The starting design was a 120-residue nanobody (VHH), modelled against a DUF1292 domain-containing protein from Paenibacillus. It sat on the target mainly through its CDR3 loop.

Target sequence: MTQPNVKVLHDLKDSFGNEIILFDEQGESTAYRILAEFEHESLAYAVIQSKELQKEGEVAIFRIVRNEDGAPELETIEDDDEWETVSELYDEMTVPSDLE

Starting nanobody sequence: QVQLQESGGGLVQAGGSLRLSCAASGSTSSIDYMGWYRQAPGKEREFVAGIFSDGSTNYADSVKGRFTISRDNDTVYLQMNSLKPEDTAVYYCAAALSRSNDDGYSLLYWGQGTQVTVSS

Folding the sequences together gives this model.
Amino acid sequence: MTQPNVKVLHDLKDSFGNEIILFDEQGESTAYRILAEFEHESLAYAVIQSKELQKEGEVAIFRIVRNEDGAPELETIEDDDEWETVSELYDEMTVPSDLE
Amino acid sequence: QVQLQESGGGLVQAGGSLRLSCAASGSTSSIDYMGWYRQAPGKEREFVAGIFSDGSTNYADSVKGRFTISRDNDTVYLQMNSLKPEDTAVYYCAAALSRSNDDGYSLLYWGQGTQVTVSS
Repeated sequence: MTQPNVKVLHDLKDSFGNEIILFDEQGESTAYRILAEFEHESLAYAVIQSKELQKEGEVAIFRIVRNEDGAPELETIEDDDEWETVSELYDEMTVPSDLE
Repeated sequence: QVQLQESGGGLVQAGGSLRLSCAASGSTSSIDYMGWYRQAPGKEREFVAGIFSDGSTNYADSVKGRFTISRDNDTVYLQMNSLKPEDTAVYYCAAALSRSNDDGYSLLYWGQGTQVTVSS
């Protein structure tokens, strides 16, 4: 039995505002709105959404990592169990459970 | 961290020219990409031109043949010739660092923007 323990972050929003642009290895760039940033079990996560994802009611979830100079990068979550856990934590953050 | 400062914007008549500059400061040794984007009122920000550390360039179709991007170390330039009223926008400099992981994505850093206004 695990208890969720999240710490809300705002480091990406403080540096980039409400929108970030991701570059891929093909040189393509895509704009995403930042929906959430949080830490869980010493790992940082971002939940973001492009216009295409918004049309489908979906989000993208990445780990936030930092290079040697402290600059952030987004890393793919390949472990399905990790992805599901983070997705559930995000869902809990977006549901008003005790008001309205 | 990377900070970007644009300069060179202003008011110009159609057919005229402007040269934009953008200086990067901070942790600039790992910058792999610098580029220019623009946003007109009520429109989405759009790509204009980009240049990678290997010197390769790319341009939006709407500016090919009129605009030239160039880079000198941590400063990127956009030479804008044959300007048209539809080029009116806030122009933003952007930079991306080299990725440390093939499975990851780098993020664009942005400047504050410089206004370019082309009168008819």

Residues were numbered sequentially along each chain rather than by an antibody scheme. The backbone of binder Ser106 and Leu108 hydrogen-bonded with that of target Phe23 and Ile21, while binder Tyr105 paired with target Leu74, much as strands pair in a sheet. Nearby CDR3 side chains met hydrophobic target residues, including Phe16 and Leu22, and binder residues 100 to 104 faced the acidic stretch from target Glu73 to Glu78. Binder Tyr33 and Phe52 rested against target Phe23.

Nothing was measured in the laboratory; all structures and outcomes were computed predictions. Each mutant was built from and compared with the best design so far, called the reference, which was initially the starting design.

When binder Asp103 was changed to Tyr, Leu107 to Arg and Tyr109 to Phe, predicted affinity fell sharply. The mutant could not be placed reliably on the target. Leu107 had nestled among target Phe16, Ile20, Pro72 and Leu74, where burying a charge would be costly. Arginine was therefore a plausible cause, although the three changes were not separated.

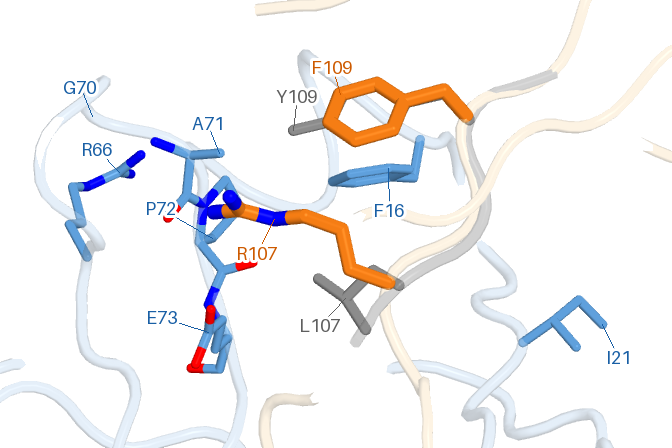
Leu107 to Arg and Tyr109 to Phe, laid onto the earlier design's pose near target Phe16, Ile21 and Pro72, with old side chains gray, new ones orange and target residues blue. Each close-up shows one of several predicted models, with close polar atoms joined by dashes; the text goes by what most predictions agree on, which may be fewer bonds.

The Leu108 to Tyr mutant was predicted to bind less tightly than the reference. Leucine had lain against target Ile21 and Phe23 while pairing with the Ile21 backbone. No dependable pose emerged for the mutant, so the contacts could not explain the loss.

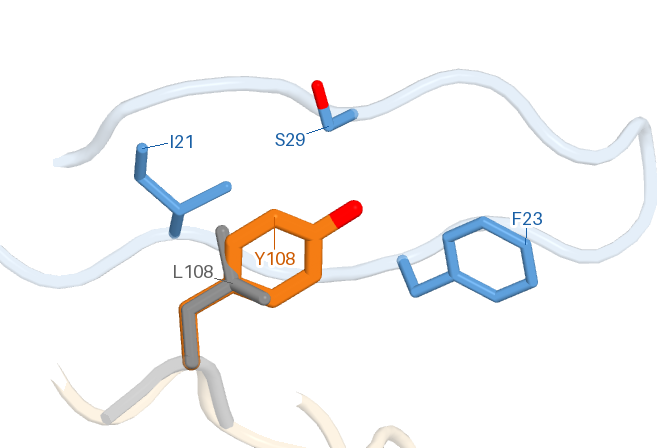
Leu108 to Tyr, with target Ile21, Phe23 and Ser29.

Once Ser100 was changed to Asn and Ser106 to Tyr, the modelled interaction was weakened. The binding position became uncertain. Ser100 had hydrogen-bonded to target Glu73, and Ser106 to the backbone of target Phe23. A bulky ring might have crowded that close backbone pairing, but either change could have contributed.

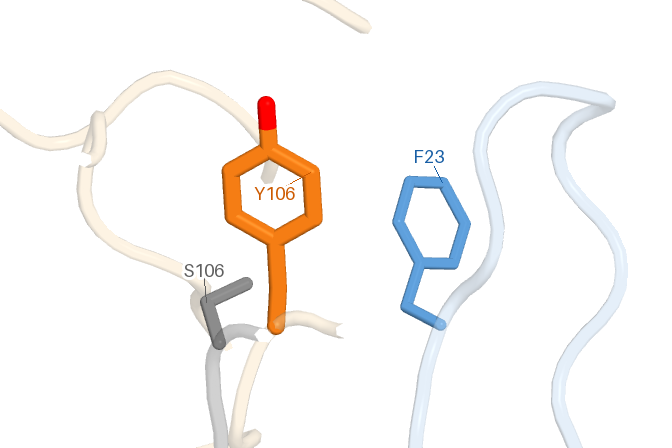
Ser106 to Tyr, with target Phe23.

Predicted affinity was essentially unchanged after Ser100 to Asn together with Asp103 to Asn. Asn100 lost serine's side-chain hydrogen bond to target Glu73, kept the backbone one and touched target Asn67. Asn103 replaced a like-charge approach to target Glu78 with a hydrogen bond. A small loss and gain may have cancelled. Because Asn100 was tolerated here, suspicion for the preceding loss shifted toward Tyr106.

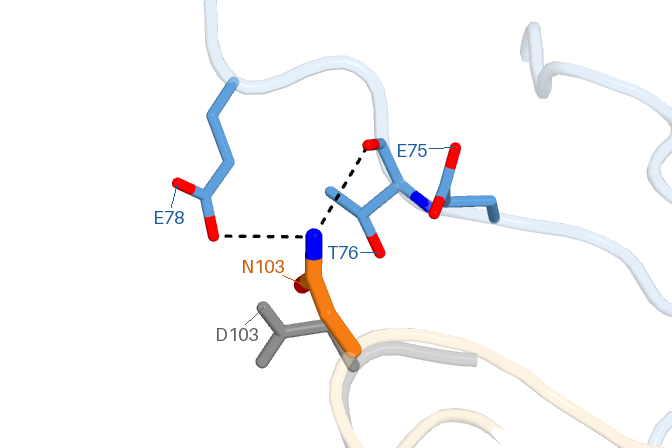
Asp103 to Asn, with target Glu75, Thr76 and Glu78.

Tyr109 to Phe was predicted to be an affinity-reducing change. The ring stayed against target Phe16 and also reached target Ala71 and Pro72, while binder Leu107 gained contact with target Glu73. The added contacts did not account for the decline, and the hydroxyl that was removed had shown no hydrogen bond to the target.

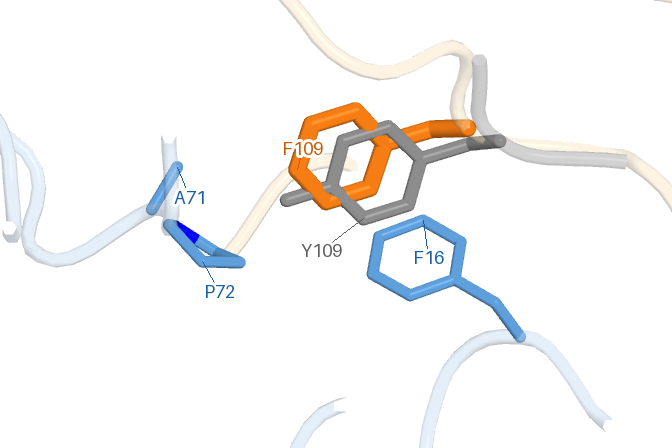
Tyr109 to Phe, with target Phe16, Ala71 and Pro72.

When Leu97 was changed to Phe, Ser106 to Asp and Tyr109 to Asp, expected affinity dropped steeply. The complex had no well-defined arrangement. Leu97 had only grazed target Asn67 and Ala71, whereas Ser106 and Tyr109 had engaged target Phe23 and Phe16. The aspartates added negative charge against an acidic target and removed an aromatic contact, either of which could have mattered.

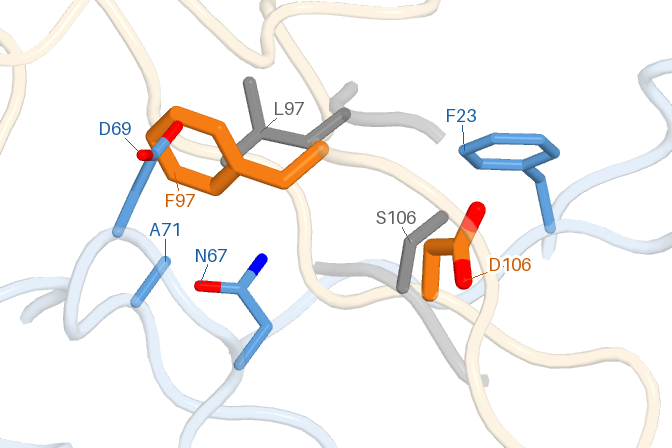
Ser106 to Asp and Leu97 to Phe, with target Phe23, Asn67, Asp69 and Ala71.

The mutant combining Gly104 to Ser with Leu108 to Tyr was predicted to bind more tightly, and it became the reference. Glycine had hardly met the target, but Ser104 hydrogen-bonded to target Glu73 and lay against target Glu75. Tyr108 kept leucine's contacts and added target Leu22. Elsewhere, binder Asp32 and Phe52 reached target Phe23 and Glu25, respectively, while binder Asn101 lost its bond to target Glu75.

Since Tyr108 alone had been unfavorable, its effect evidently depended on position 104. Serine may have steadied the loop, being less flexible than glycine, but it was not tested by itself.

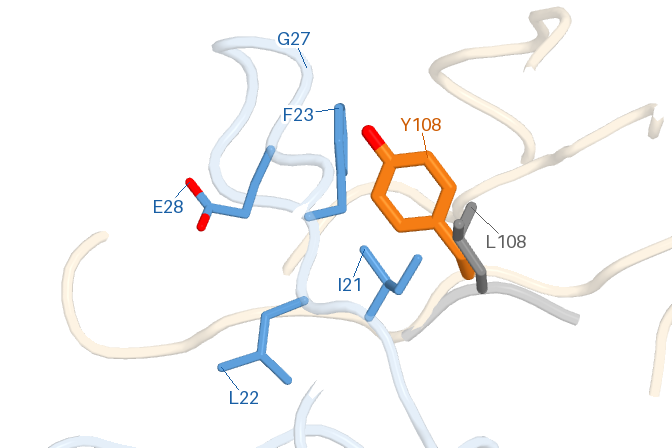
Leu108 to Tyr, with target Ile21, Leu22, Phe23, Gly27 and Glu28.

Once Tyr108 was changed to Trp, the predicted interaction was severely undermined. Tryptophan preserved the local contacts and extended to target Ser29, yet binder Asp32, Tyr37 and Phe52 lost their contacts with target Phe23, Ser29 and Glu25, respectively. The larger ring may have wedged this target loop away from the rest of the nanobody.

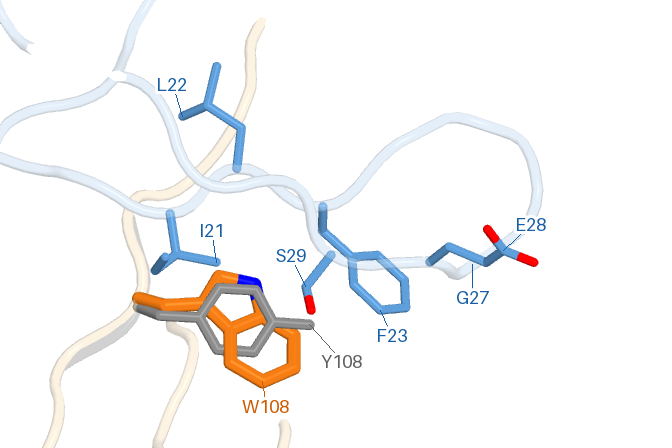
Tyr108 to Trp, with target Ile21 to Phe23 and Gly27 to Ser29.

Computed affinity was greatly reduced after Tyr33 to Ile together with Ser106 to Asn. The mutant found no convincing placement. Both original residues had engaged target Phe23, one by side-chain contact and the other through the backbone. Losing the aromatic ring or enlarging the serine could each have disturbed that site.

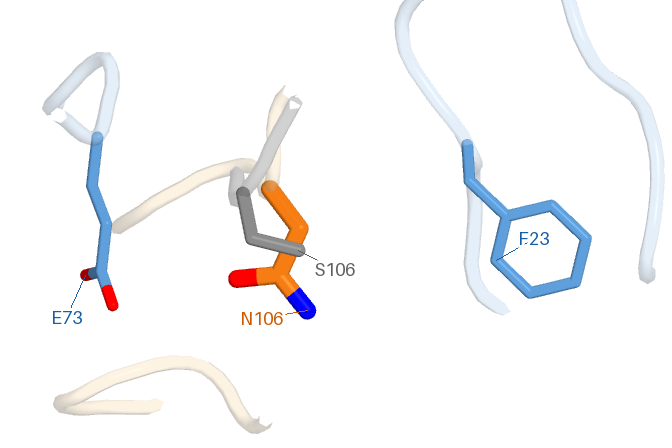
Ser106 to Asn, with target Phe23 and Glu73.

Leu107 to Met was predicted to be a strongly affinity-reducing change. Leucine had fitted among target Phe16, Pro72 and Leu74, and with methionine the pose was no longer trustworthy. Methionine is also hydrophobic but is unbranched and more flexible, so this pocket appeared to select for shape as well as nonpolar character.

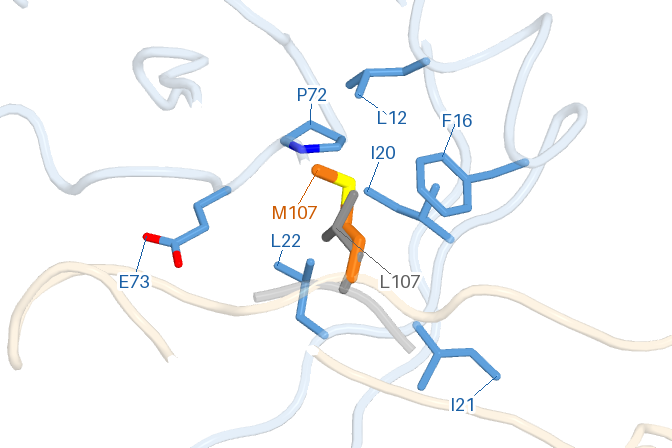
Leu107 to Met, with target residues including Phe16, Ile20, Leu22 and Pro72.

When Ser106 was changed to Arg, modelled affinity fell markedly. No reliable complex was obtained, even though a positive charge might be expected to suit an acidic target. Serine had contacted target Phe23 only through the backbone. Tyr, Asp, Asn and Arg had all appeared here in unfavorable mutants, suggesting that the pairing left little room, although only Arg was tested alone.

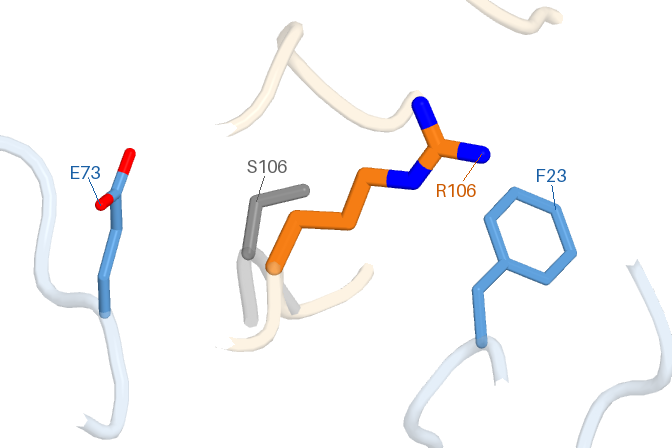
Ser106 to Arg, with target Phe23 and Glu73.

The mutant combining Tyr105 to Ile with Tyr109 to Leu was predicted to bind far less tightly than the reference. Its position on the target was unresolved. Tyr105 had covered target Leu22, Asp24 and Phe62, and Tyr109 had met target Phe16. Smaller aliphatic side chains probably could not replace those flat rings, though the loss could not be assigned to either site.

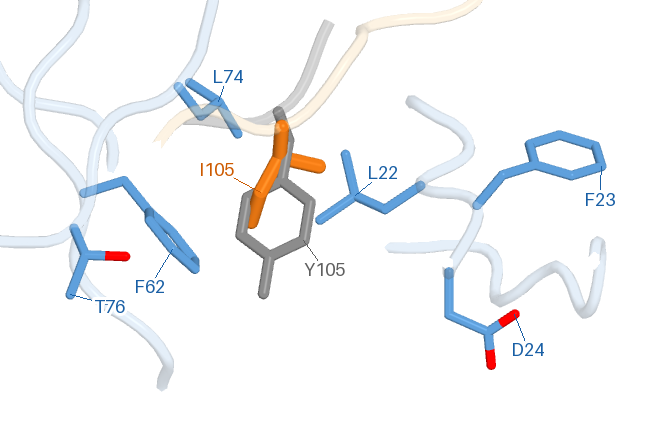
Tyr105 to Ile, with target residues including Leu22, Asp24, Phe62 and Leu74.

Once Asp103 was changed to Arg, the predicted interaction was strengthened, and this mutant became the reference. Aspartate had placed a negative charge near target Glu78. Arginine lay along that glutamate and formed a salt bridge with it, while retaining the backbone bonds to target Thr76. Turning repulsion into attraction was the likely benefit, and it came despite binder Leu107 losing contact with target Pro72.

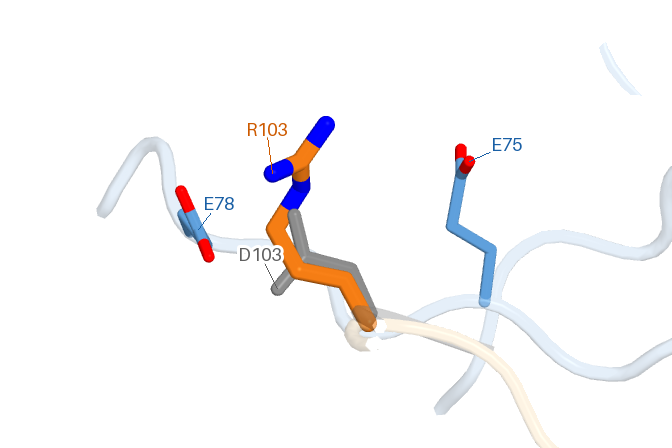
Asp103 to Arg, with target Glu75 and Glu78.

Expected affinity was reduced after Arg103 to Tyr together with Tyr108 to Leu. Tyr103 still touched target Glu78 but could not form the salt bridge. Leu108 gave up tyrosine's contact with target Leu22 and a hydrogen bond to the target Glu28 backbone seen in the reference. Binder Asp32 and Phe52 also withdrew from target Phe23 and Glu25. Either change could have been responsible.

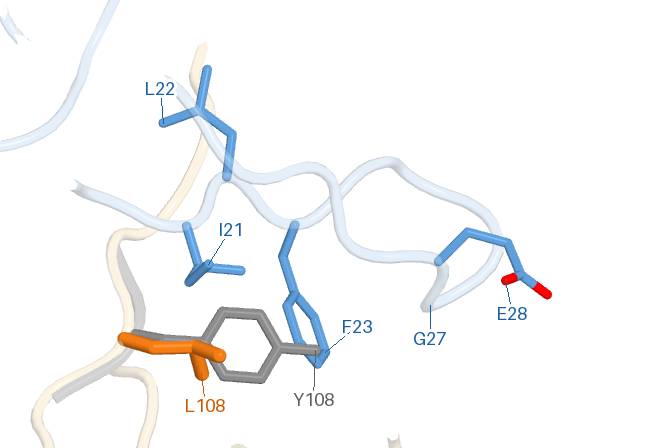
Tyr108 to Leu, with target Ile21, Leu22, Phe23, Gly27 and Glu28.

Asp32 to Leu, Phe52 to Trp and Asn58 to Lys were together predicted to be affinity-enhancing, and the triple mutant became the reference. In CDR1, Leu32 lay against target Phe23 and Glu25 without aspartate's repulsion from the glutamate. In CDR2, Trp52 traded phenylalanine's contacts with those residues for contact with target Gln26 and a hydrogen bond to the Glu25 backbone, which an indole can donate and a phenyl ring cannot. Lys58 formed a salt bridge with target Glu28, where asparagine had made no lasting contact.

Binder Tyr33 and Tyr37 also engaged target Gly27, and binder Leu107 reached target Leu22, while binder Tyr105 left target Asp24. Each change seemed suited to this acidic loop, but none could be credited individually.

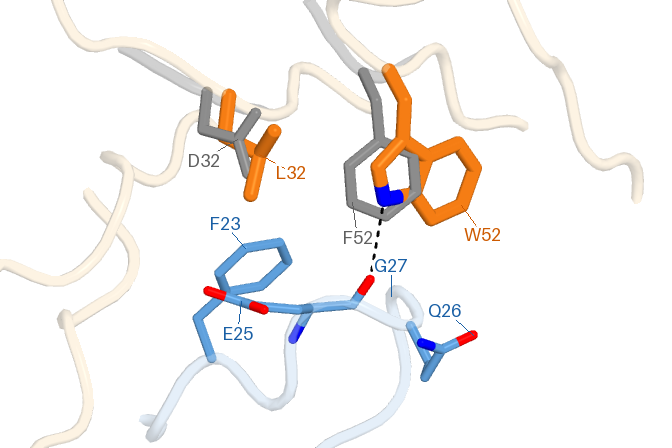
Phe52 to Trp and Asp32 to Leu, with target Phe23, Glu25, Gln26 and Gly27.

When Asn101 was changed to Ser and Arg103 to Tyr, predicted affinity was about the same. Position 101 only brushed the target with either side chain. Arg103, whose salt bridge was now with target Glu75, lost that bridge and its contact with target Glu78 on becoming tyrosine, but the backbone bonds to target Thr76 survived. The bridge thus seemed dispensable in this background, suggesting that the earlier gain owed something to removing aspartate. The reference kept Asn101 and Arg103.

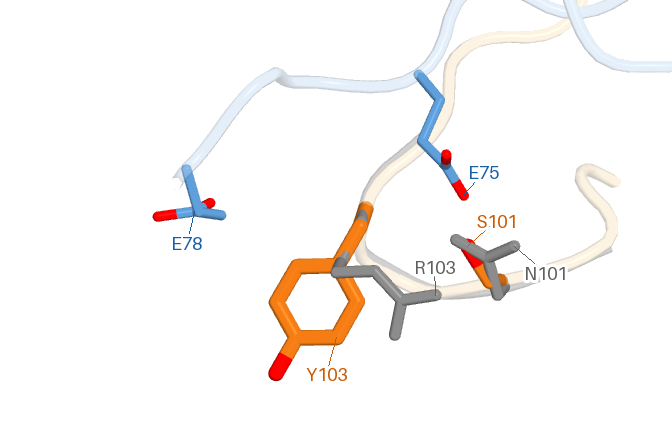
Arg103 to Tyr and Asn101 to Ser, with target Glu75 and Glu78.

The Ser30 to Arg mutant was predicted to bind about as tightly as the reference and was not retained. Serine had made no consistent contact, and arginine only skimmed target Asn67 and Asp69. A positive charge at the rim apparently added little without a settled partner.

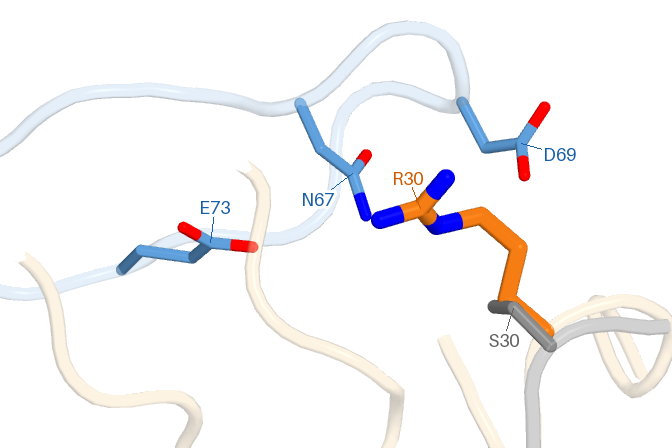
Ser30 to Arg, with target Asn67, Asp69 and Glu73.

Once Ser104 was changed to Phe and Tyr109 to Asp, the modelled interaction was greatly weakened. The pose could not be established. Phenylalanine removed the hydroxyl that had bonded to target Glu73 and put bulk between target glutamates, while aspartate removed the ring beside target Phe16. Both changes were plausible liabilities.

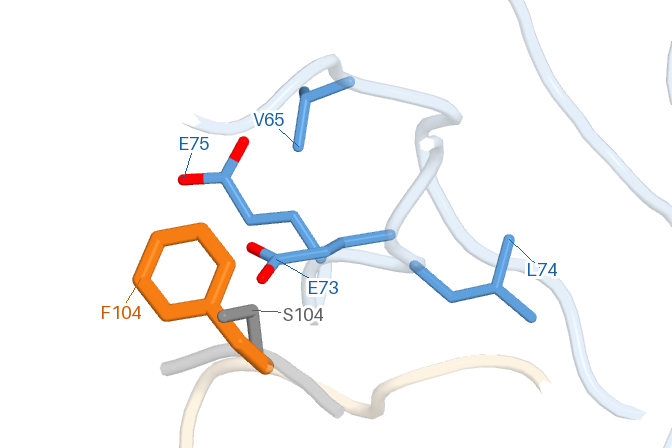
Ser104 to Phe, with target Val65, Glu73, Leu74 and Glu75.

Predicted affinity was practically unchanged after Tyr105 to Phe, and the reference kept tyrosine. Phenylalanine reproduced the contacts with target Leu22 and Phe62 and the backbone bond to target Leu74. The hydroxyl therefore appeared unnecessary here, unlike at position 109.

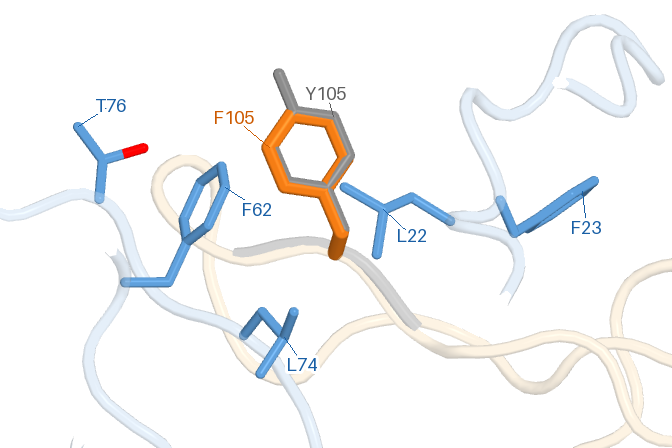
Tyr105 to Phe, with target Leu22, Phe23, Phe62, Leu74 and Thr76.

The best design overall carried Asp32 to Leu, Phe52 to Trp, Asn58 to Lys, Asp103 to Arg, Gly104 to Ser and Leu108 to Tyr. It was predicted to bind far better than the starting design, with a confidently modelled interface.

Final nanobody sequence: QVQLQESGGGLVQAGGSLRLSCAASGSTSSILYMGWYRQAPGKEREFVAGIWSDGSTKYADSVKGRFTISRDNDTVYLQMNSLKPEDTAVYYCAAALSRSNDRSYSLYYWGQGTQVTVSS

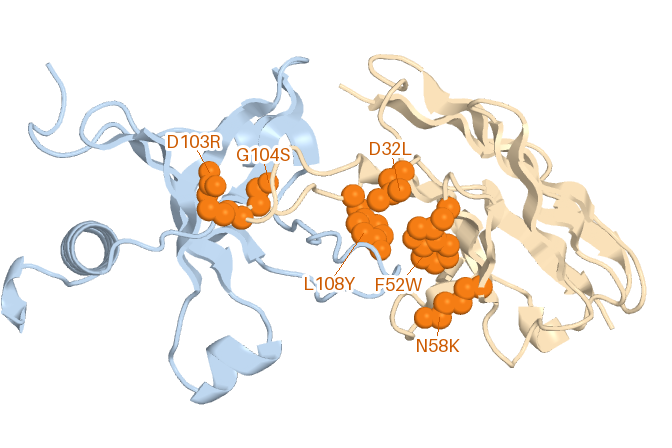
The whole final complex, with the target pale blue, the binder pale orange and side chains that differ from the start shown as orange spheres.

Taken together, the predictions favored a binder whose residues 105 to 109 carried the interface, pairing with the backbone of target Ile21, Phe23 and Leu74. They favored Tyr or Phe at 105 against target Leu22 and Phe62, a small serine at 106, leucine at 107 among target Phe16, Leu22 and Leu74, and tyrosine at 109 beside target Phe16. Tyrosine was preferred at 108 when accompanied by Ser104, which bonded to target Glu73.

Around this core, the predictions favored accommodating the target's acidity. Arg was preferred to Asp at binder position 103, near target Glu75 and Glu78, although neutral residues were tolerated in combination with other changes. Binder Leu32, Trp52 and Lys58 were favored as a set along the target loop from Phe23 to Glu28. The predictions argued against negative charge beside target glutamates, larger side chains at 106, tryptophan at 108, and even the conservative changes of Leu107 to Met and Tyr109 to Phe.